A tryptophan on a surface loop is the most distinctive residue of the site considered here, on a glutaredoxin from Clostridiales Family XVII. Incertae Sedis. A 90-residue minibinder and a ranked series of its mutants are compared at this site. All structures and effects on binding come from computational prediction, and none has been measured in the laboratory.

Target sequence: MGEVVVATSPWCHTCPATIRQWKDLANQYGFTVREVDVGTLEGRELAVKLYIRSVPSTIINNQVVHVGVIDRQTALDLLKKHGIIAS

Starting binder sequence: MSKREELELLVILIENYAVIYLRHLRKTGKLSKKLAFRQLKKMERRVRKGLREMGFSKEEIKEGVRMFKEFIRENASPEEVEAAKPYLDQ

A model of the two together, with the target as the first chain:
Amino acid sequence: MGEVVVATSPWCHTCPATIRQWKDLANQYGFTVREVDVGTLEGRELAVKLYIRSVPSTIINNQVVHVGVIDRQTALDLLKKHGIIAS
Amino acid sequence: MSKREELELLVILIENYAVIYLRHLRKTGKLSKKLAFRQLKKMERRVRKGLREMGFSKEEIKEGVRMFKEFIRENASPEEVEAAKPYLDQ
Repeated sequence: MGEVVVATSPWCHTCPATIRQWKDLANQYGFTVREVDVGTLEGRELAVKLYIRSVPSTIINNQVVHVGVIDRQTALDLLKKHGIIAS
Repeated sequence: MSKREELELLVILIENYAVIYLRHLRKTGKLSKKLAFRQLKKMERRVRKGLREMGFSKEEIKEGVRMFKEFIRENASPEEVEAAKPYLDQ
């Protein structure tokens, strides 16, 4: 089962809608979404490891694949590209 | 990545959101000295806690907070800086 990780912050006004979009896609296509707050220990370590400078950021297979707000078609393209859903 | 580079990255991540958040409050009509003070203090507490947990010294943490405040002064609009003054001036 594939996983999409989204780095977020409580002060990120665009993050709630981005998370909702990813969760809607996860429900539709059968993958998991994990929200990681960059203010937690895990989130800070992830930000250092992957050079995350802004949120929201989308991570698949330990790699930042998108920075910022994402539209549905781009999200679907990334899911196909990275093997989370069938092409 | 050096320890200094880690400090800068972690502070930059929060600095950017302080300015973006103040701008969002201004554009939505919610910017006030009271709200800005509360939220910027919360952000500062997260900066301090996060740097401490990553092993930064007390001196490095003070520098991180100084960087955070200076970033706001340099990068927020005059109205946003004015609203942040109670926080910035403490």

In the starting model, the target's Trp11 is surrounded by binder Tyr21 from helix 1 and Gln39, Lys42, Met43 and Arg46 from helix 2. The binder also covers a target helix bearing Arg44 and Val48, and the following loop from Tyr51 to Val55. Every mutation is in the binder, and each mutant is compared with the baseline, the best design up to that point.

As long as H24S is included, the binder is predicted to fall far short of the baseline. His24, on binder helix 1, rests against the target's His13, and with serine there the complex cannot be modelled reliably. Serine is probably too short to replace the contact made by the imidazole ring.

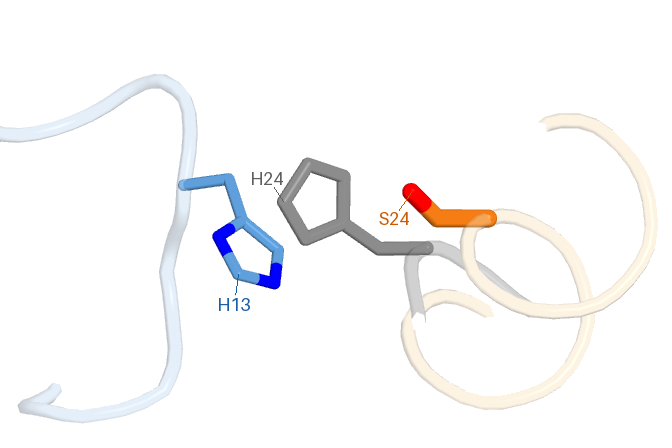
H24S beside target His13, with the old side chain in gray, the new one in orange and the target in blue. Each close-up shows one of several predicted models, with close polar atoms joined by dashes; the text follows the consensus of the predictions, so the two can differ.

The M1E/L10G/M54N mutant should bind the target far less avidly than the baseline. The original side chains lie along the target helix and its end: Met1 against Val48 and Tyr51, Leu10 against Arg44 and Val48, and Met54 against Glu45. The mutant has no dependable placement, plausibly because so much nonpolar surface is removed, although the individual effects cannot be separated.

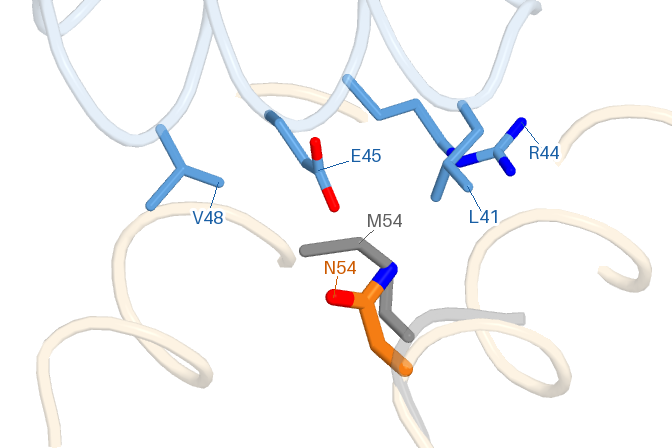
M54N, superposed on the baseline pose, with target Leu41, Arg44, Glu45 and Val48.

With I12L, K42G and R46I in place, the binder is expected to underperform the baseline severely. Binder Ile12 only grazes the target's Arg53, but Lys42 and Arg46 flank its Trp11, and Arg46 also meets target Pro10 and Gly39 and forms a salt bridge with Asp37. No convincing complex remains. The helix 2 changes are the likelier cause, since glycine has no side chain and isoleucine cannot pair with a carboxylate.

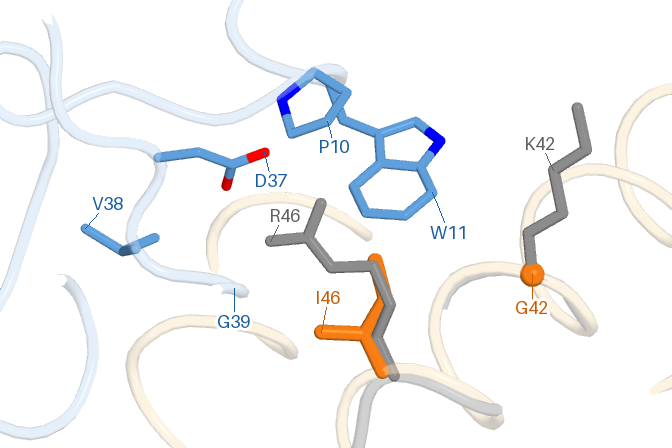
R46I and K42G, superposed on the baseline pose, with target Pro10, Trp11, Asp37 and Gly39.

As long as it carries M1I, the binder is predicted to underperform the baseline. Met1, in the binder's N-terminal loop, lies against target Val48 and Tyr51, whereas the mutant's position on the target is uncertain. A branched isoleucine may adapt to this surface less readily than a flexible methionine.

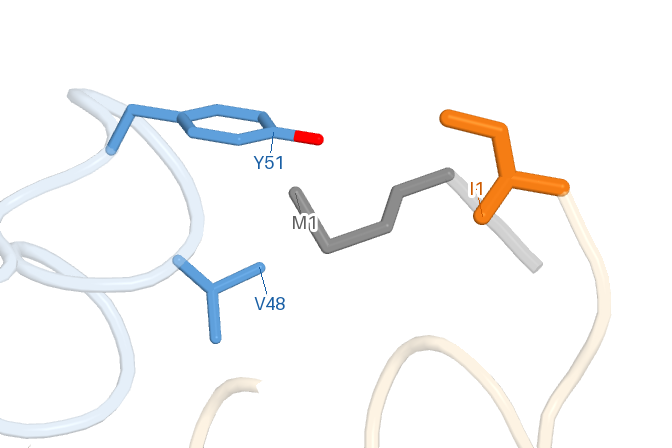
M1I, superposed on the baseline pose, with target Val48 and Tyr51.

The L9F mutant is expected to bind much less avidly than the baseline. Leu9 on binder helix 1 contacts the target's Val48, and phenylalanine leaves the binding mode unresolved. Both residues are hydrophobic, which suggests that the difficulty lies in the size or shape of the ring.

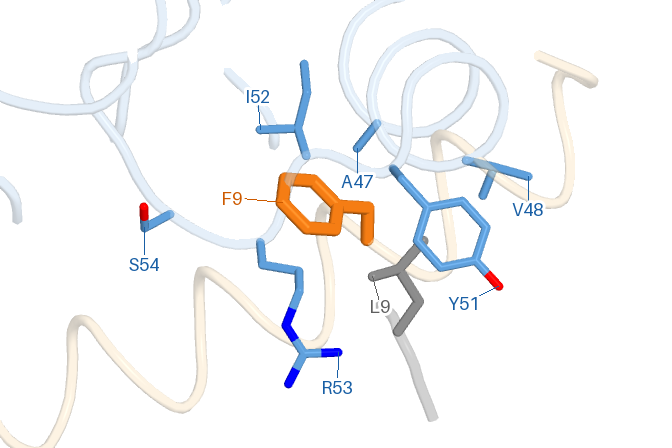
L9F, superposed on the baseline pose, with target Ala47, Val48 and Tyr51 to Ser54.

With E6I, Y21W and G50Q in place, predicted binding falls far below the baseline. Binder Glu6 ordinarily leans on target Val48 and Tyr21 on Trp11, while the backbone of binder Gly50 forms a hydrogen bond with target Arg44. The mutant cannot be placed with confidence. Added bulk at positions 21 and 50 could crowd the interface, but no single mutation can be blamed.

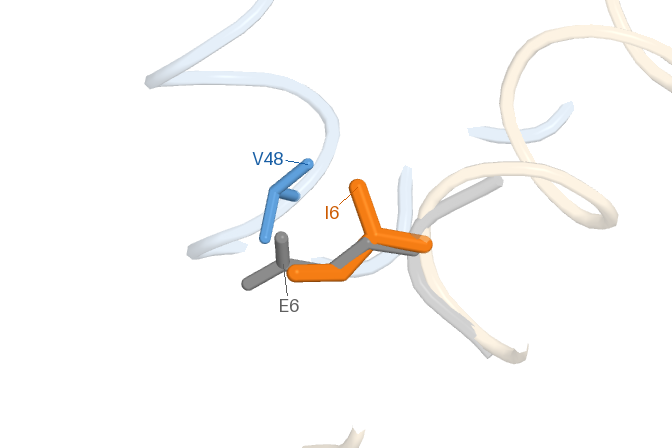
E6I, superposed on the baseline pose, with target Val48.

As long as L9V, Y21M and E53K are included, the binder is predicted to trail the baseline by a wide margin. These mutations shorten the side chain facing target Val48, remove an aromatic neighbour of Trp11 and reverse the charge that pairs with Arg44. Any of them might account for the absence of a well-defined complex.

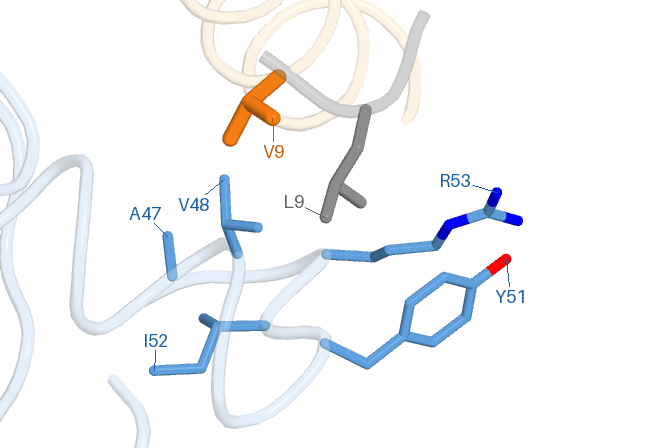
L9V with target Ala47, Val48, Tyr51, Ile52 and Arg53.

The I12E mutant is expected to bind the target more avidly than the baseline. Where Ile12 on binder helix 1 only brushes the target's Arg53, glutamate forms a salt bridge with it. The gain probably comes from giving a positive side chain a complementary partner at a position that previously contributed little. I12E is carried forward into the new baseline.

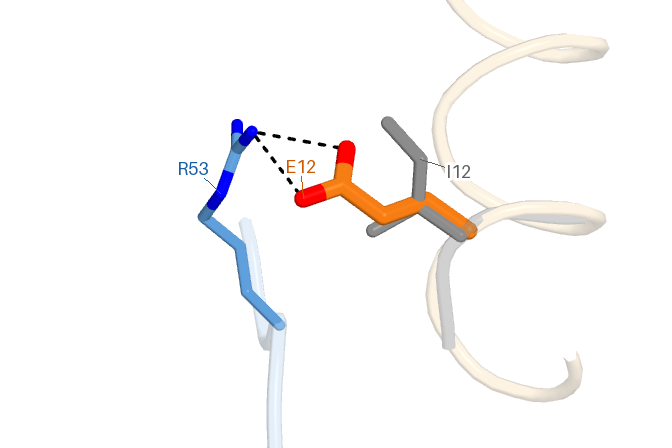
I12E with target Arg53.

With K49A in place, the binder roughly matches the baseline in predicted binding. Lys49 on binder helix 2 holds a positive charge near the target's Arg44, and alanine makes no persistent contact. Any repulsion that is relieved appears to matter little, and the baseline keeps its lysine.

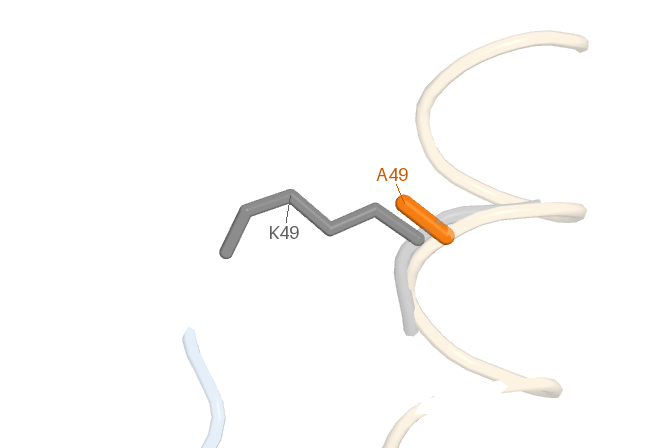
K49A, with no target residue near enough to be drawn.

As long as E6Q, L9F and H24Y are included, the binder is expected to underperform the baseline. Binder Phe9 keeps the leucine's contacts with target Val48 and Arg53 and adds Ala47 and Tyr51, while Tyr24 stays against target His13 and Gln6 nearly loses touch with Val48. Elsewhere, binder Arg46 gains a backbone hydrogen bond to target Arg44, but binder Glu53 loses its salt bridge to that arginine and Leu13 parts from target Ser54. The wider reach of the ring thus accompanies a rearrangement that seems unfavorable overall.

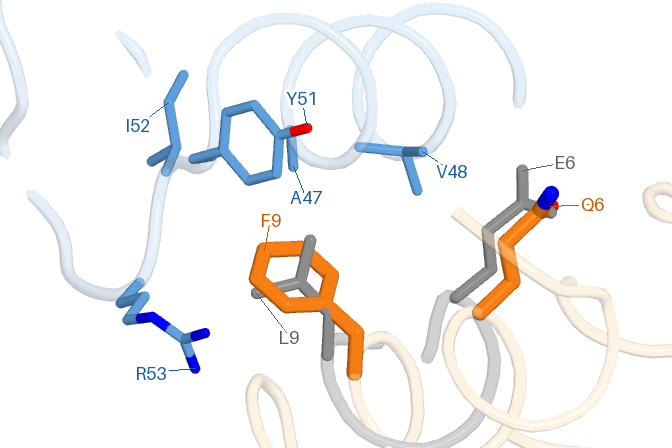
L9F and E6Q with target Ala47, Val48, Tyr51, Ile52 and Arg53.

The L9F single mutant, now in the Glu12 background, is predicted to bind far less avidly than the baseline. Leu9 here touches target Val48 and Arg53, and its replacement again yields no trustworthy complex. The added salt bridge apparently does not make the ring acceptable.

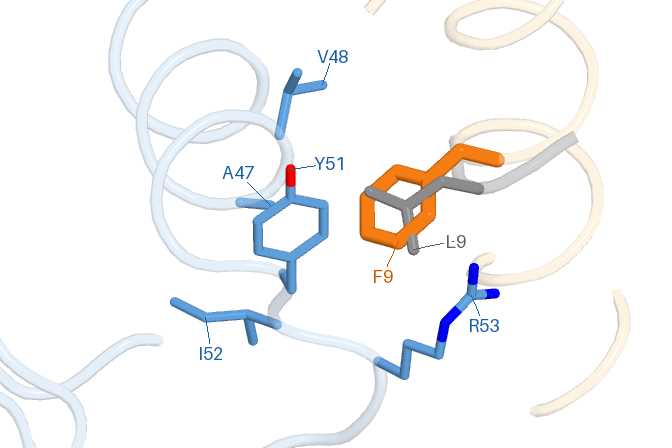
L9F with target Ala47, Val48, Tyr51, Ile52 and Arg53.

With M1F in place, the binder is computed to underperform the baseline. Met1 in this baseline touches only the target's Tyr51, whereas phenylalanine also reaches Val48, and binder Tyr17 and Gln39 gain packing against target Trp11. These added contacts do not explain the poorer result.

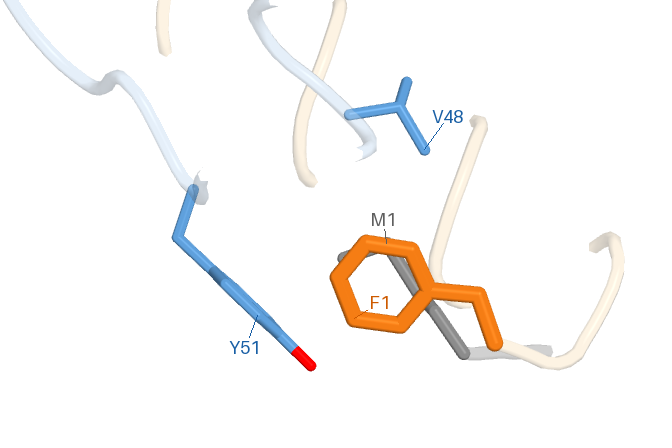
M1F with target Val48 and Tyr51.

As long as Y17I is included, the binder is predicted to outbind the baseline by a large margin. Tyr17 on binder helix 1 lies against target Cys12, Ser54 and Val55 and forms a hydrogen bond to the Val55 backbone. Isoleucine gives up that bond and settles against target Ser9 and Val55. Along the same binder helix, Leu9 gains contact with target Ala47, Glu12 packs against Arg53, and Asn16 forms a hydrogen bond to the Arg53 backbone. The smaller side chain may let the whole helix seat more closely. Y17I joins I12E in the baseline.

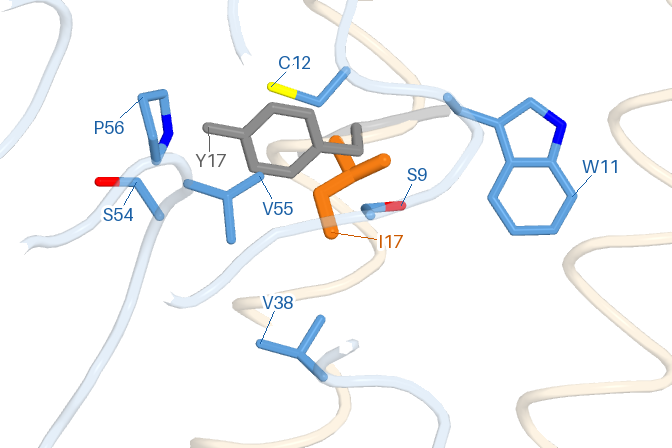
Y17I with target Ser9, Trp11, Cys12, Ser54, Val55 and their neighbours.

The M43R mutant is expected to bind far less avidly than the baseline. Met43 on binder helix 2 presses against the target's Trp11, and arginine leaves no credible bound arrangement. Although arginine can lie against an indole, as binder Arg46 does, this position probably cannot accommodate its charge or length.

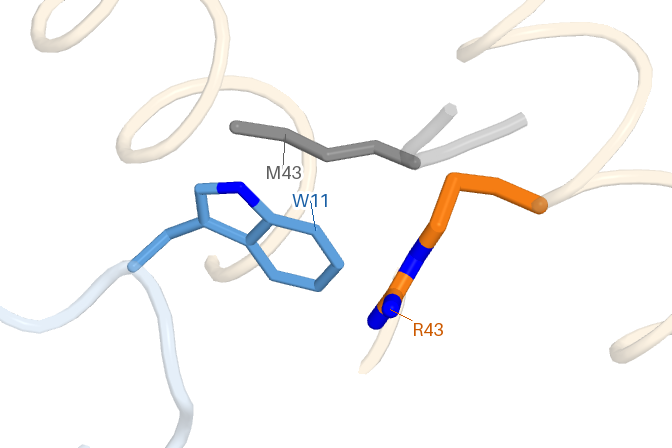
M43R with target Trp11.

With Q39M, K42V and E53T in place, the binder falls far behind the baseline in predicted binding. Binder Gln39 both packs against target Trp11 and forms a hydrogen bond with it, whereas methionine scarcely reaches the ring. Val42 maintains the lysine's contact with that tryptophan, and binder Ile17 gains one. Thr53 exchanges the salt bridge to target Arg44 for contact with Leu41. The lost polar interactions may together outweigh the new packing.

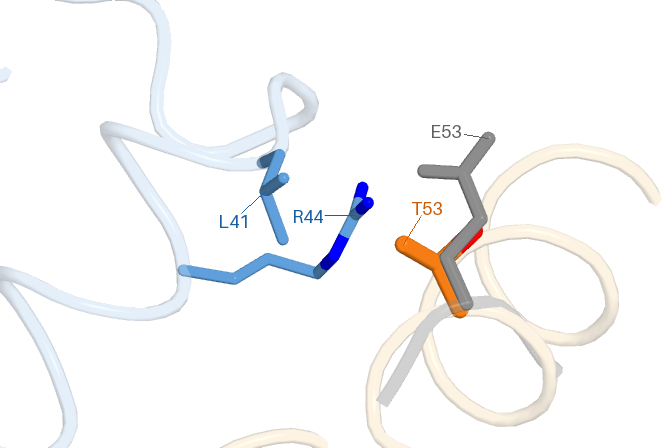
E53T with target Leu41 and Arg44.

As long as it carries E6D, L9K and K42F, the binder is expected to be much weaker than the baseline. Binder Asp6 still meets target Val48 and Phe42 still meets Trp11, while Lys9 retains target Tyr51 but loses Ala47. So small a change in contacts hardly explains the result, though a charged lysine on a largely nonpolar patch may contribute.

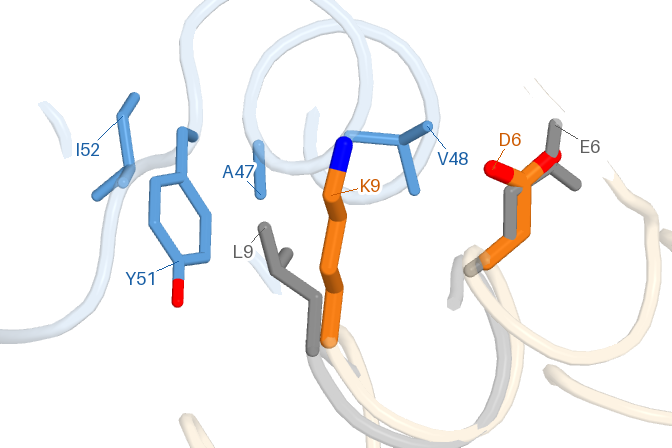
L9K and E6D with target Ala47, Val48, Tyr51 and Ile52.

The L13E/N16E/M54D mutant is predicted to bind far less avidly than the baseline. Binder Leu13 nestles among target Val38, Ile52, Arg53 and Ser54, Asn16 bonds to the Arg53 backbone, and binder Met54 lies against target Arg44 and Glu45. The mutant adopts no reliable pose. Plausible causes include burial of a charge at position 13, loss of the amide donor at 16 and repulsion between binder Asp54 and target Glu45.

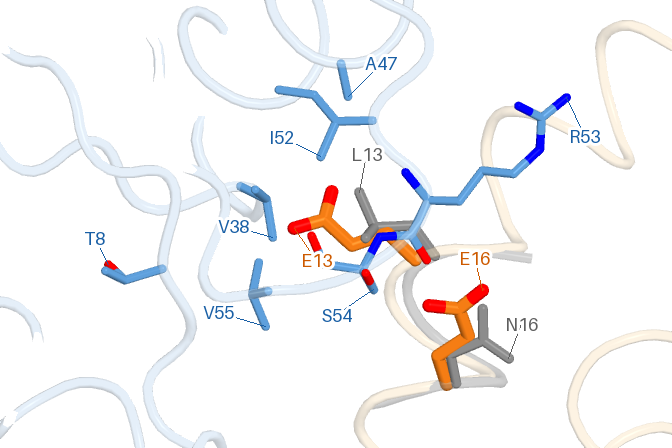
L13E and N16E, superposed on the baseline pose, with target residues including Val38 and Ile52 to Val55.

With I14D, I20D and V47L in place, the binder is predicted to outperform the baseline. Ile14 on binder helix 1 has no lasting target contact, but aspartate there forms a salt bridge with the target's Arg44, which loses its pairing with binder Glu53. Asp20 gives up a marginal contact with target His13, and Leu47 on binder helix 2 just reaches Arg44. The new salt bridge is a plausible source of the gain, although no mutant isolates it. All three mutations are retained.

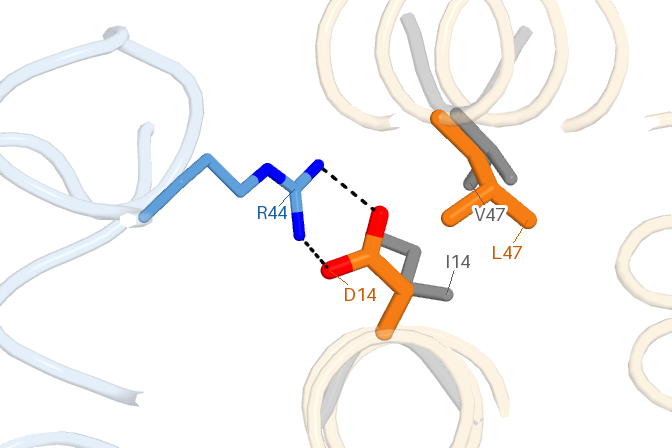
I14D and V47L with target Arg44.

The best design of the series therefore combines I12E, I14D, Y17I, I20D and V47L. It ranks far above the starting design in predicted binding, and its interface is modelled with confidence.

Final binder sequence: MSKREELELLVELDENIAVDYLRHLRKTGKLSKKLAFRQLKKMERRLRKGLREMGFSKEEIKEGVRMFKEFIRENASPEEVEAAKPYLDQ

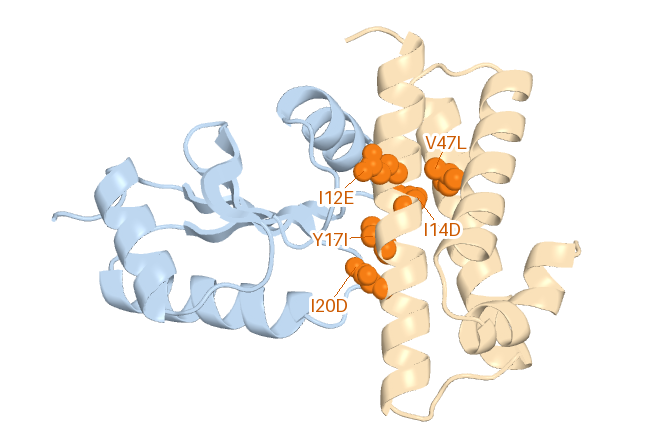
The final complex, with the target in pale blue, the binder in pale orange and the side chains that differ from the start as orange spheres.

The predictions favor a binder that encloses the target's Trp11 with an aromatic Tyr21, a nonpolar Met43, a hydrogen-bonding Gln39 and the long side chains of Lys42 and Arg46, the last also pairing with target Asp37. Of these, only Met43 is examined alone. Along binder helix 1 they favor aliphatic residues of moderate size, with leucines at 9, 10 and 13 and isoleucine at 17 covering the target helix and the loop through Val55. Binder Asn16 supplies an amide for that loop's backbone, His24 a ring for target His13, and Met1 and Met54 flexible packing at the edge.

They also favor acidic partners for the target's arginines, with binder Glu12 facing Arg53 and, less certainly, Asp14 facing Arg44. The substitutions to avoid in the binder are phenylalanine at 9, tyrosine at 17, serine at 24, arginine at 43, and isoleucine or phenylalanine at 1. The combined mutants further caution against placing charges at the leucine positions or stripping away the side chains around the target's tryptophan.